# Reading side-chain swaps in an antibody against arsenate reductase

The target is bacterial arsenate reductase: MTAEPVIIWHNPRCSKSRGALKILEERGVPHEVRLYLENPPSVAEIEDVMAKLGITDPRQMMRKKEPEYRELGLQDADRAQLIRAMAEHPRLIERPILIREDRAIIARPPELAEDFLAA

The starting antibody Fv, numbered sequentially along each chain, is: VH: QVQLVQSGAEVKKPGASVKVSCKASGYTFTKHFINWVRQAPGQGLEWMGWIYPRSGTTNYAQKVQGRVTMTADTSTSTAYMDLRSLRSDDTAVYYCARGYSDDGIYYYGFMDVWGQGTTVTVSS VL: DIVMTQTPLSLSVTPGQPASISCKSSQSLQDGDDPIELYWYLQKPGQPPQLLIYEVSNRFSGVPDRFSGSGSGTDFTLKISRVEAEDVGIYYCMQGLDTPLTFGQGTKVEIK

Modelled complex:
């Protein structure tokens, strides 16, 4: 009973995000839903998630086709600018993100949640 | 050059099994999905499922659920589709197709590279 | 399952003339802010399918600009502004929103 819940950065309007949440529910996995568009993550939270994803380039967790990506000039931005942009403009964050303990994944497609849970 | 090369034609009797191979080259095999799509004679395309080679995660079309197993051997960059309990209506050309992804994130319906196809004929 | 319905199922076109193919989905392919997963494939005689259009309107690498895609919601269209001999084959739309991935029935385009 000491296992940490899975935290899901969730967008209810996204089918992949809903699919990942459904897998957590069907498997009976303790979880917490973060509506990250309403409650944006801080810079520190994003850095923590990057470490858990095993990425060093913030672009690997970003929606690079969003208009804001071009409008803010993020194609030329450095690491700190990209992370700050995600905190200020959470639409730039790719979803869903599943986080547990020291690991995270972007569950696209949602079925990747199955392997994340099995580890 | 990105390429998917499939195993040769098979003739099978009803009730048998067939295992089709799909050898990938020219790209990082574990970064992209492999879809399996079949086409019965004179018919359209029917998606059978996909596998993500990095994790072995699969998704099968309900019509073939229970009869199909998709696997991937990352040491040889080869995907396999094993279809069991064959029926005459399984007669088709079976294609593998790469589902493009960027670091394992979406685009699995983006099938940019296709194998040449493997004809499987099921007849008594 | 999302049903994809193509019309017409067959086209006979004079070389140099336009062609238009309709694809309708049984439910909206809109998915929040994600690109619409609507694809067009061409299967030339004796060949595997090849990708023409991804995300409704983007031409895949090497696809001539006489091909264009459009649409939203449930209604999508592929247009060929001037049909050429190498365009002969069967055209399929496909949705990638939800599994099973599903294709339209195909539209056979031939030269008259």
């Amino acid at each position: 009973m000491t296992a940490e819940p899975v935290i899901i950065w969730h967008n209810p309007r996204c089918s992949k995000s809903r699919g990942a949440l459904k897998i957590l529910e069907e498997r009976g996995v303790p979880h917490e839903v973060r509506l990250y568009l309403e409650n944006p993550p801080s810079v520190a939270e994003i850095e923590d998630v990057m470490a858990k994803l095993g990425i060093t380039d913030p672009r690997q967790m970003m929606r690079k086709k969003e208009p804001e990506y071009r409008e803010l000039g993020l194609q030329d931005a450095d690491r700190a600018q990209l992370i700050r942009a995600m905190a200020e403009h959470p639409r730039l964050i790719e979803r869903p993100i599943l986080i547990r303990e020291d690991r995270a994944i972007i569950a696209r497609p949602p079925e990747l949640a199955e392997d994340f849970l099995a580890a | 050059q990105v390429q998917l090369v499939q195993s040769g034609a098979e003739v099978k009797k009803p009730g048998a099994s067939v295992k089709v191979s799909c050898k990938a080259s020219g790209y990082t095999f574990t970064k992209h999905f492999i879809n399996w799509v079949r086409q019965a004679p004179g018919q359209g395309l029917e998606w059978m499922g996909w596998i993500y080679p990095r994790s072995g995660t699969t998704n099968y079309a309900q019509k073939v659920q229970g009869r199909v197993t998709m696997t991937a051997d990352t040491s040889t960059s080869t995907a396999y589709m094993d279809l069991r309990s064959l029926r005459s209506d399984d007669t088709a050309v079976y294609y593998c197709a790469r589902g493009y992804s960027d670091d394992g994130i979406y685009y699995y319906g983006f099938m940019d590279v296709w194998g040449q196809g493997t004809t499987v004929t099921v007849s008594s | 399952d999302i049903v994809m319905t193509q019309t017409p199922l067959s086209l006979s076109v004079t070389p140099g003339q336009p062609a238009s193919i309709s694809c309708k989905s049984s439910q909206s392919l809109q998915d929040g802010d994600d690109p619409i997963e609507l694809y067009w494939y061409l299967q030339k005689p004796g060949q595997p399918p090849q990708l023409l259009i991804y995300e409704v309107s983007n031409r895949f690498s090497g696809v001539p600009d006489r091909f264009s895609g459009s649409g939203s919601g449930t209604d999508f269209t592929l247009k060929i502004s001037r049909v050429e001999a190498e365009d002969v084959g069967i055209y399929y739309c496909m949705q990638g929103l939800d599994t099973p991935l599903t294709f339209g029935q195909g539209t056979k385009v031939e030269i008259k």

All structures and binding outcomes here are computed predictions, untested by experiment.

## VH F33L with VL D34Y

What does pairing VH F33L with VL D34Y do to binding? It weakens predicted binding.

In the starting design, VH F33 rests against target P109, while VL D34 forms salt bridges with target R63, R95 and R108. The swaps remove an aromatic ring from the first site and a negative charge from the second. Either could matter, but the variant cannot be placed reliably on the target, so its contacts are unknown. The starting design remains the current lead.

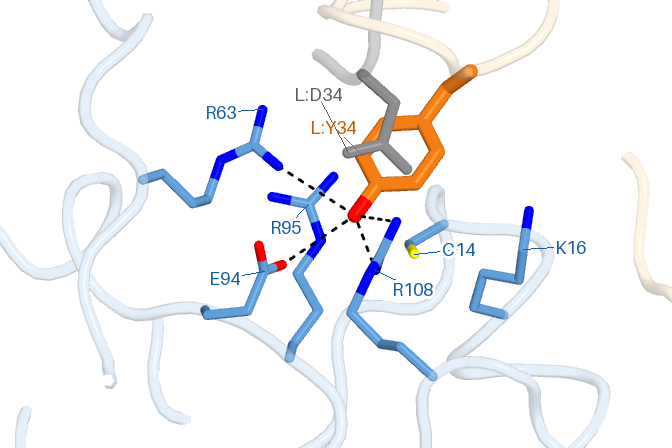
VL D34Y is shown near target C14, K16, R63, E94, R95 and R108, with the old side chain gray, the new one orange and target residues blue. In every panel, a dashed line is a polar contact in that particular model; some don't hold up in repeat predictions, and the text doesn't count them.

## VH Y52W with VH Y108V

Do VH Y52W and VH Y108V leave the antibody binding better or worse than the current lead? Far better, by prediction.

VH W52 keeps the tyrosine's contact with target L112 and adds a hydrogen bond to target D115. The smaller VH V108 still meets target P109 but no longer reaches target K16, which gains a salt bridge with VL E37. VH F33 and VH Y106 both settle against target L112, although VH T57 loses its contact with target E111, and VH I105 and VH Y106 lose theirs with target R108.

Valine may free the lysine for a charged partner while tryptophan fills out a hydrophobic cluster, but neither swap can be credited alone. Both are carried forward.

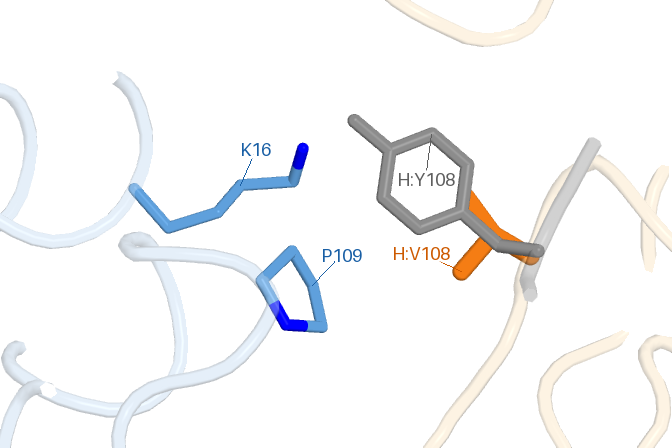
VH Y108V is shown beside target K16 and P109.

## VH Y106E

Does VH Y106E undermine what the current lead does well? Yes, predicted binding falls sharply.

VH Y106, in CDR-H3, lies against target L112, and with glutamate there, no dependable bound arrangement emerges. A carboxylate is probably a poor substitute for a ring beside leucine. The tyrosine stays.

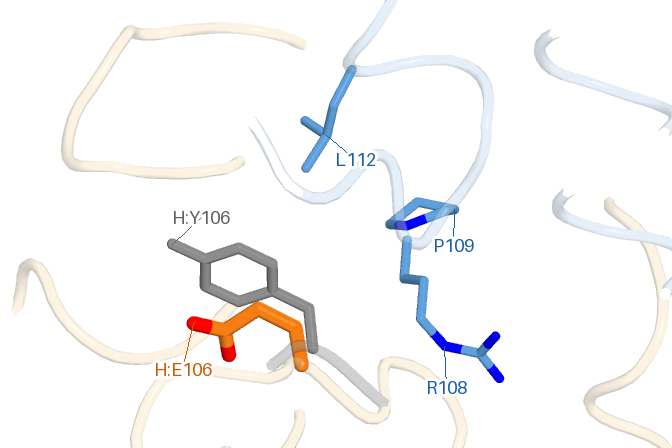
VH Y106E is shown with target R108, P109 and L112.

## VH T57I

Is the effect of VH T57I on affinity enhancing, neutral or detrimental? Enhancing, as modelled.

VH T57, in CDR-H2, hydrogen-bonds to target D115. Isoleucine gives up that bond and instead lies along target E111, L112 and D115. Even acidic residues have carbon atoms to pack against, and covering this helical surface seems worth more than the hydroxyl. The swap joins the current lead.

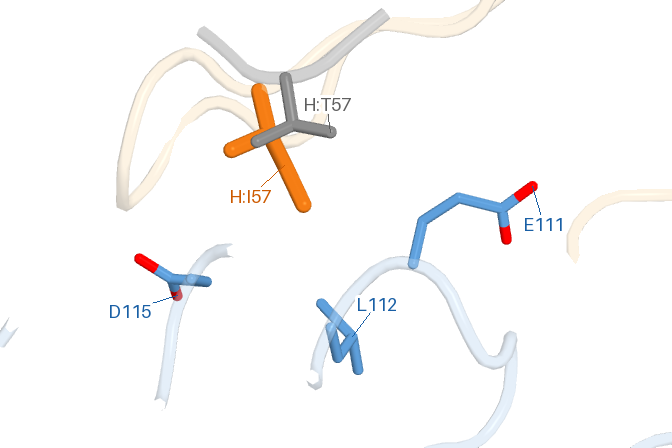
VH T57I is shown beside target E111, L112 and D115.

## VL D98E

What does VL D98E do to affinity for the target? It leaves predicted affinity about where it was.

Neither aspartate nor glutamate at this CDR-L3 position makes a lasting contact with the target, so the extra length apparently offers nothing. The swap is not kept.

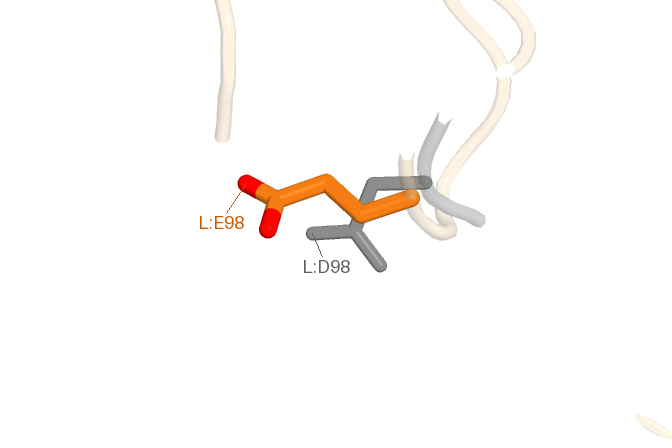
VL D98E is shown with no target residue close enough to draw.

## VH I57L

Does VH I57L make a stronger binder, a weaker binder or no change? A stronger binder, in the prediction.

Leucine retains isoleucine's contacts with target E111, L112 and D115 and also reaches target E114. The two side chains are the same size, so the gain likely comes from shape: branching farther from the backbone may fit this helix better. VH L57 is carried forward.

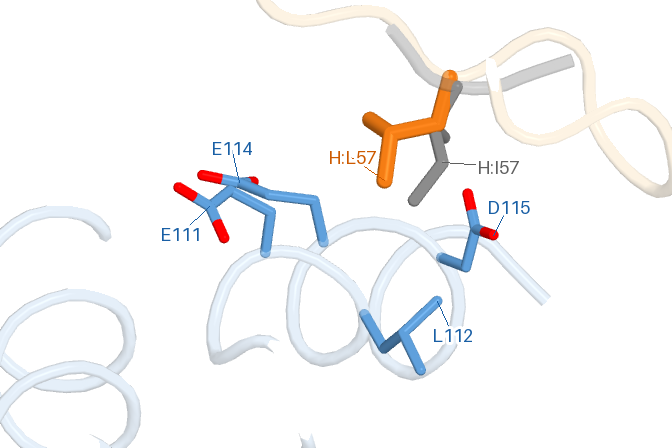
VH I57L is shown with target E111, L112, E114 and D115.

## VL D31T

What happens to binding with VL D31T? It is predicted to weaken.

VL D31, in CDR-L1, sits against target S15, hydrogen-bonds to its side chain and backbone, and forms a salt bridge with target K16. Threonine only grazes target R13, C14 and S15. A neutral hydroxyl apparently cannot sustain the carboxylate's network, and the aspartate stays.

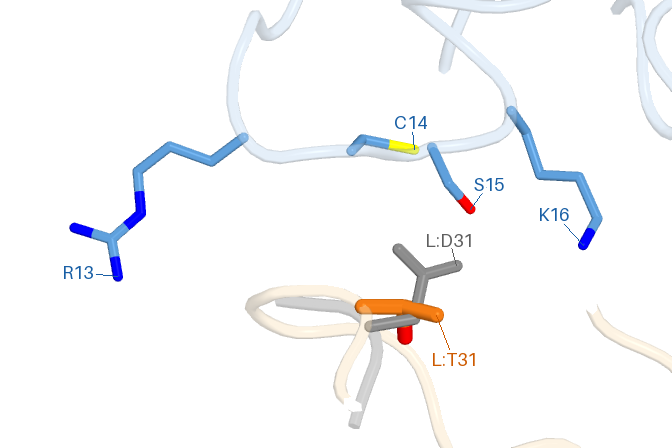
VL D31T is shown near target R13, C14, S15 and K16.

## VH S55G

Is binding better or worse with VH S55G? Worse, as computed.

The hydroxyl of VH S55 hydrogen-bonds to target D115, which glycine hardly contacts. Losing that bond is the simplest explanation, though glycine may also loosen CDR-H2. The current lead keeps serine.

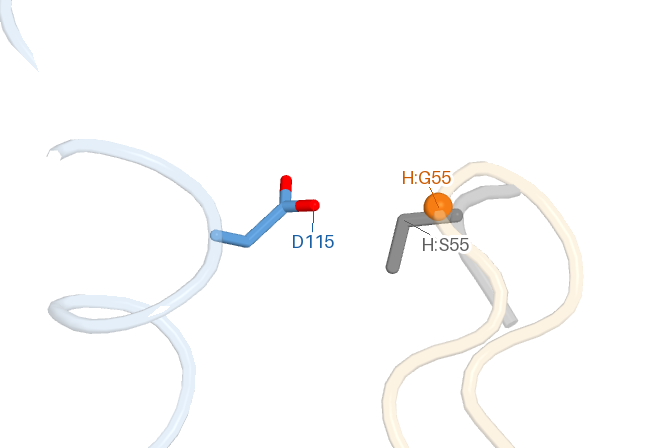
VH S55G is shown beside target D115.

## VL D33E with VL D34S

Do VL D33E and VL D34S undermine the current lead? No, the variant keeps pace in predicted binding.

VL E33 preserves a backbone hydrogen bond to target R63, remains near the like-charged target E66, and adds packing and a salt bridge with target R91. VL S34 trades salt bridges with target R95 and R108 for a hydrogen bond to the former, and removes a negative charge beside target E94. Nearby, VL D31 gains contact with target C14 but loses its bridge to target K16. Gains and losses may cancel, and neither swap is kept.

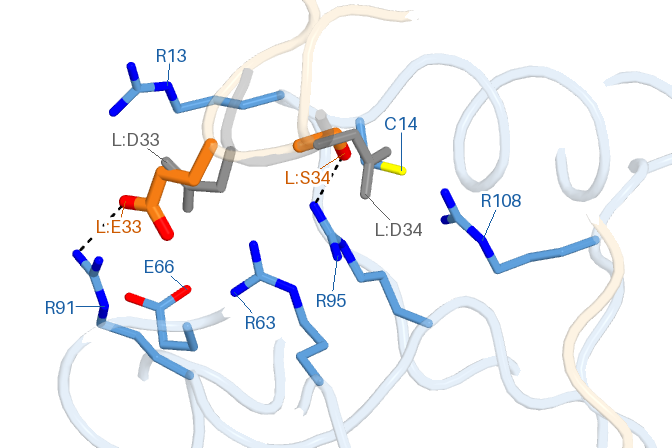
VL D33E and VL D34S are shown with target R13, C14, R63, E66, R91, R95 and R108.

## VL D31L

Would you class VL D31L as enhancing, neutral or detrimental? Strongly detrimental to predicted affinity.

Leucine still touches target S15, but the hydrogen bonds and the salt bridge to target K16 disappear. A new backbone hydrogen bond from VL L97 to that lysine evidently does not compensate. As with threonine, the result suggests that this site needs the carboxylate, and VL D31 remains.

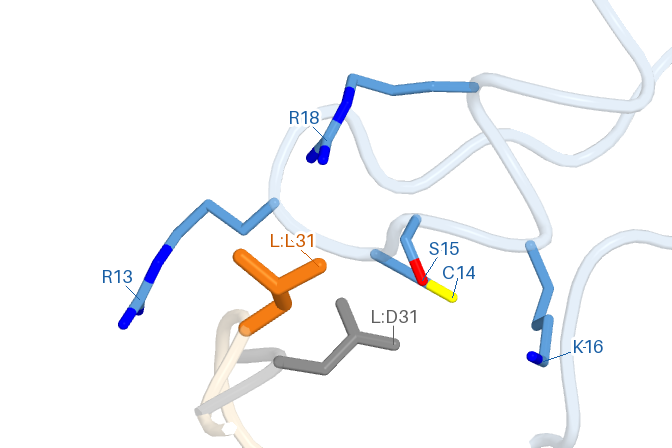
VL D31L is shown near target R13, C14, S15, K16 and R18.

## VH Y106Q with VL D34Y

What do VH Y106Q and VL D34Y together do to affinity? They are expected to reduce it.

VH Q106 loses the tyrosine's contact with target L112 and merely brushes target R108 and P109. VL Y34 fits against target C14, R63, E94, R95 and R108, hydrogen-bonding to the last three, but forfeits aspartate's salt bridges. Elsewhere, VH D103 gains a bridge to target K64, VH I105 shifts from target I106 to target E94, and VL D31 loses its bridge to target K16.

The new contacts seem not to repay the lost packing and charge pairing, though each swap's share is unknown. The current lead is unchanged.

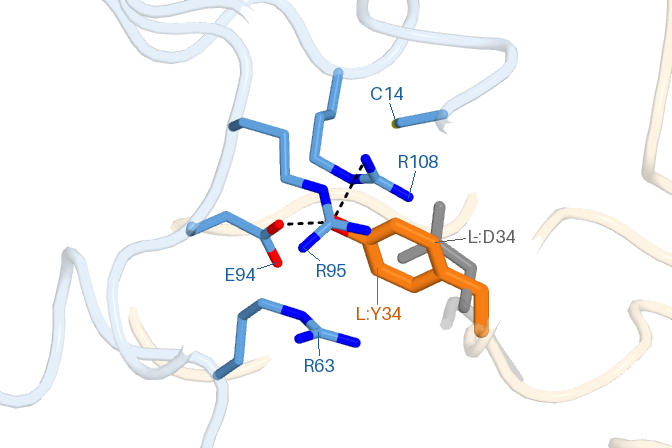
VL D34Y is shown among target C14, R63, E94, R95 and R108.

## VL P35S

Where does VL P35S belong: stronger binder, weaker binder or no change? Essentially no change is predicted.

Proline and serine both only skim target K65, suggesting that little depends on this side chain. The proline stays.

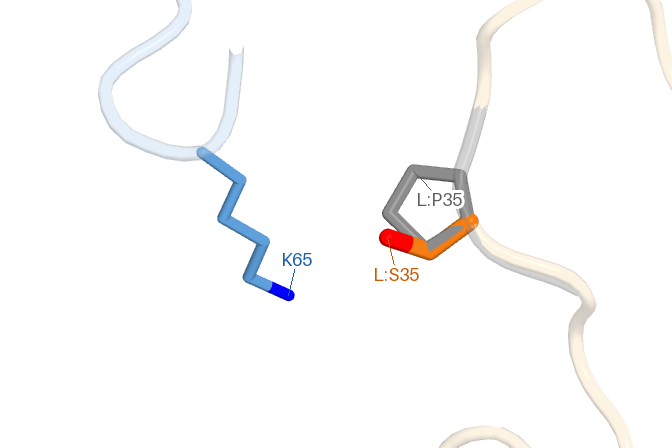
VL P35S is shown beside target K65.

## VH F33G

What does VH F33G do to binding? It greatly weakens modelled binding.

The ring of VH F33, in CDR-H1, spans target P109 and L112, whereas glycine holds no stable contact. CDR-H3 contacts also rearrange: VH Y106 leaves target L112 for target P109 and R108, VH I105 meets target R108, and VH D102 loses its salt bridge to target K64. The ring may therefore position its neighbors as well as cover the target. The swap is dropped.

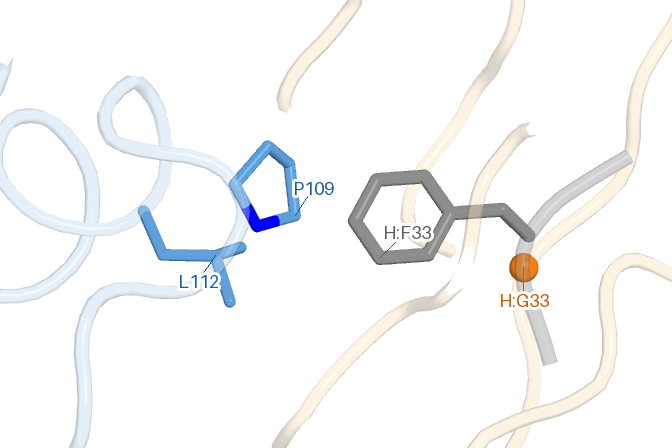
VH F33G is shown with target P109 and L112.

## VH F33V

Does VH F33V leave binding better or worse? Far worse, by prediction.

Valine also fails to hold target P109 and L112, and a new salt bridge from VL D34 to target R63 does not rescue the variant. Hydrophobicity alone seems insufficient without phenylalanine's reach and flat face. VH F33 stays.

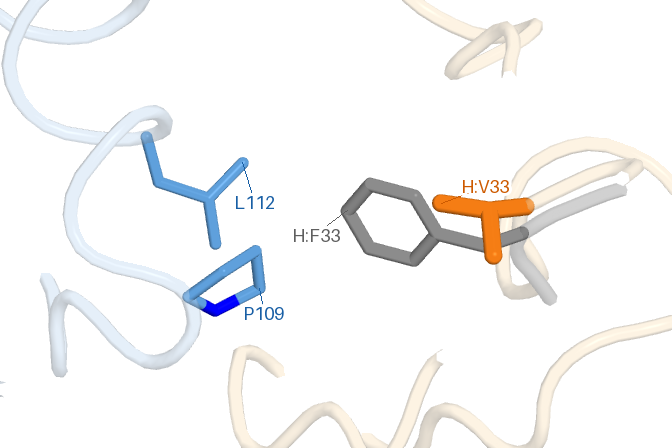
VH F33V is shown with target P109 and L112.

## The resulting design and what the target favors

The best design carries VH Y52W, VH T57L and VH Y108V and is predicted to bind far better than the start, with a confidently modelled interface: VH: QVQLVQSGAEVKKPGASVKVSCKASGYTFTKHFINWVRQAPGQGLEWMGWIWPRSGLTNYAQKVQGRVTMTADTSTSTAYMDLRSLRSDDTAVYYCARGYSDDGIYYVGFMDVWGQGTTVTVSS VL: DIVMTQTPLSLSVTPGQPASISCKSSQSLQDGDDPIELYWYLQKPGQPPQLLIYEVSNRFSGVPDRFSGSGSGTDFTLKISRVEAEDVGIYYCMQGLDTPLTFGQGTKVEIK

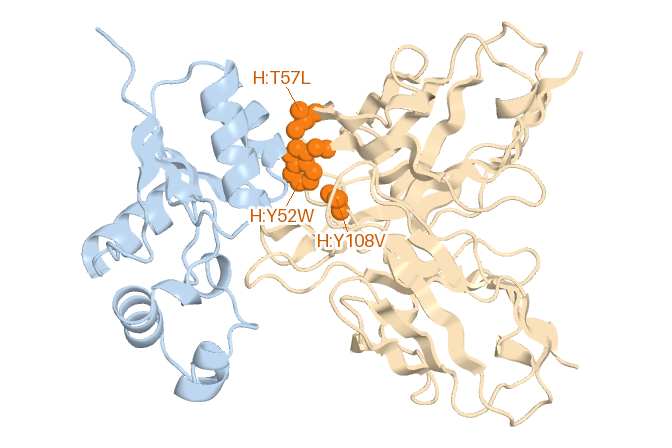
The final complex is shown with the target pale blue, the binder pale orange and side chains that differ from the start as orange spheres.

Around target P109 and L112, the predictions favor aromatic rings at VH 33 and VH 106, along with the pairing of VH W52 and VH V108. Along the helix from target E111 to D115, they favor leucine at VH 57 over isoleucine, and isoleucine over threonine, with VH S55 supplying a hydrogen bond.

The target's basic residues call for acidic partners, most clearly VL D31 beside target S15 and K16. VL D34, VL E37, VL E55 and VH D102 also form modelled salt bridges, although serine at VL 34 is tolerated alongside VL E33.

The predictions argue against shrinking VH F33, putting an acid at VH 106, removing the side chain of VH S55 or neutralizing VL D31. Tyrosine at VL 34 is suspect but never tested alone, while the swaps at VL 35 and VL 98 make little predicted difference.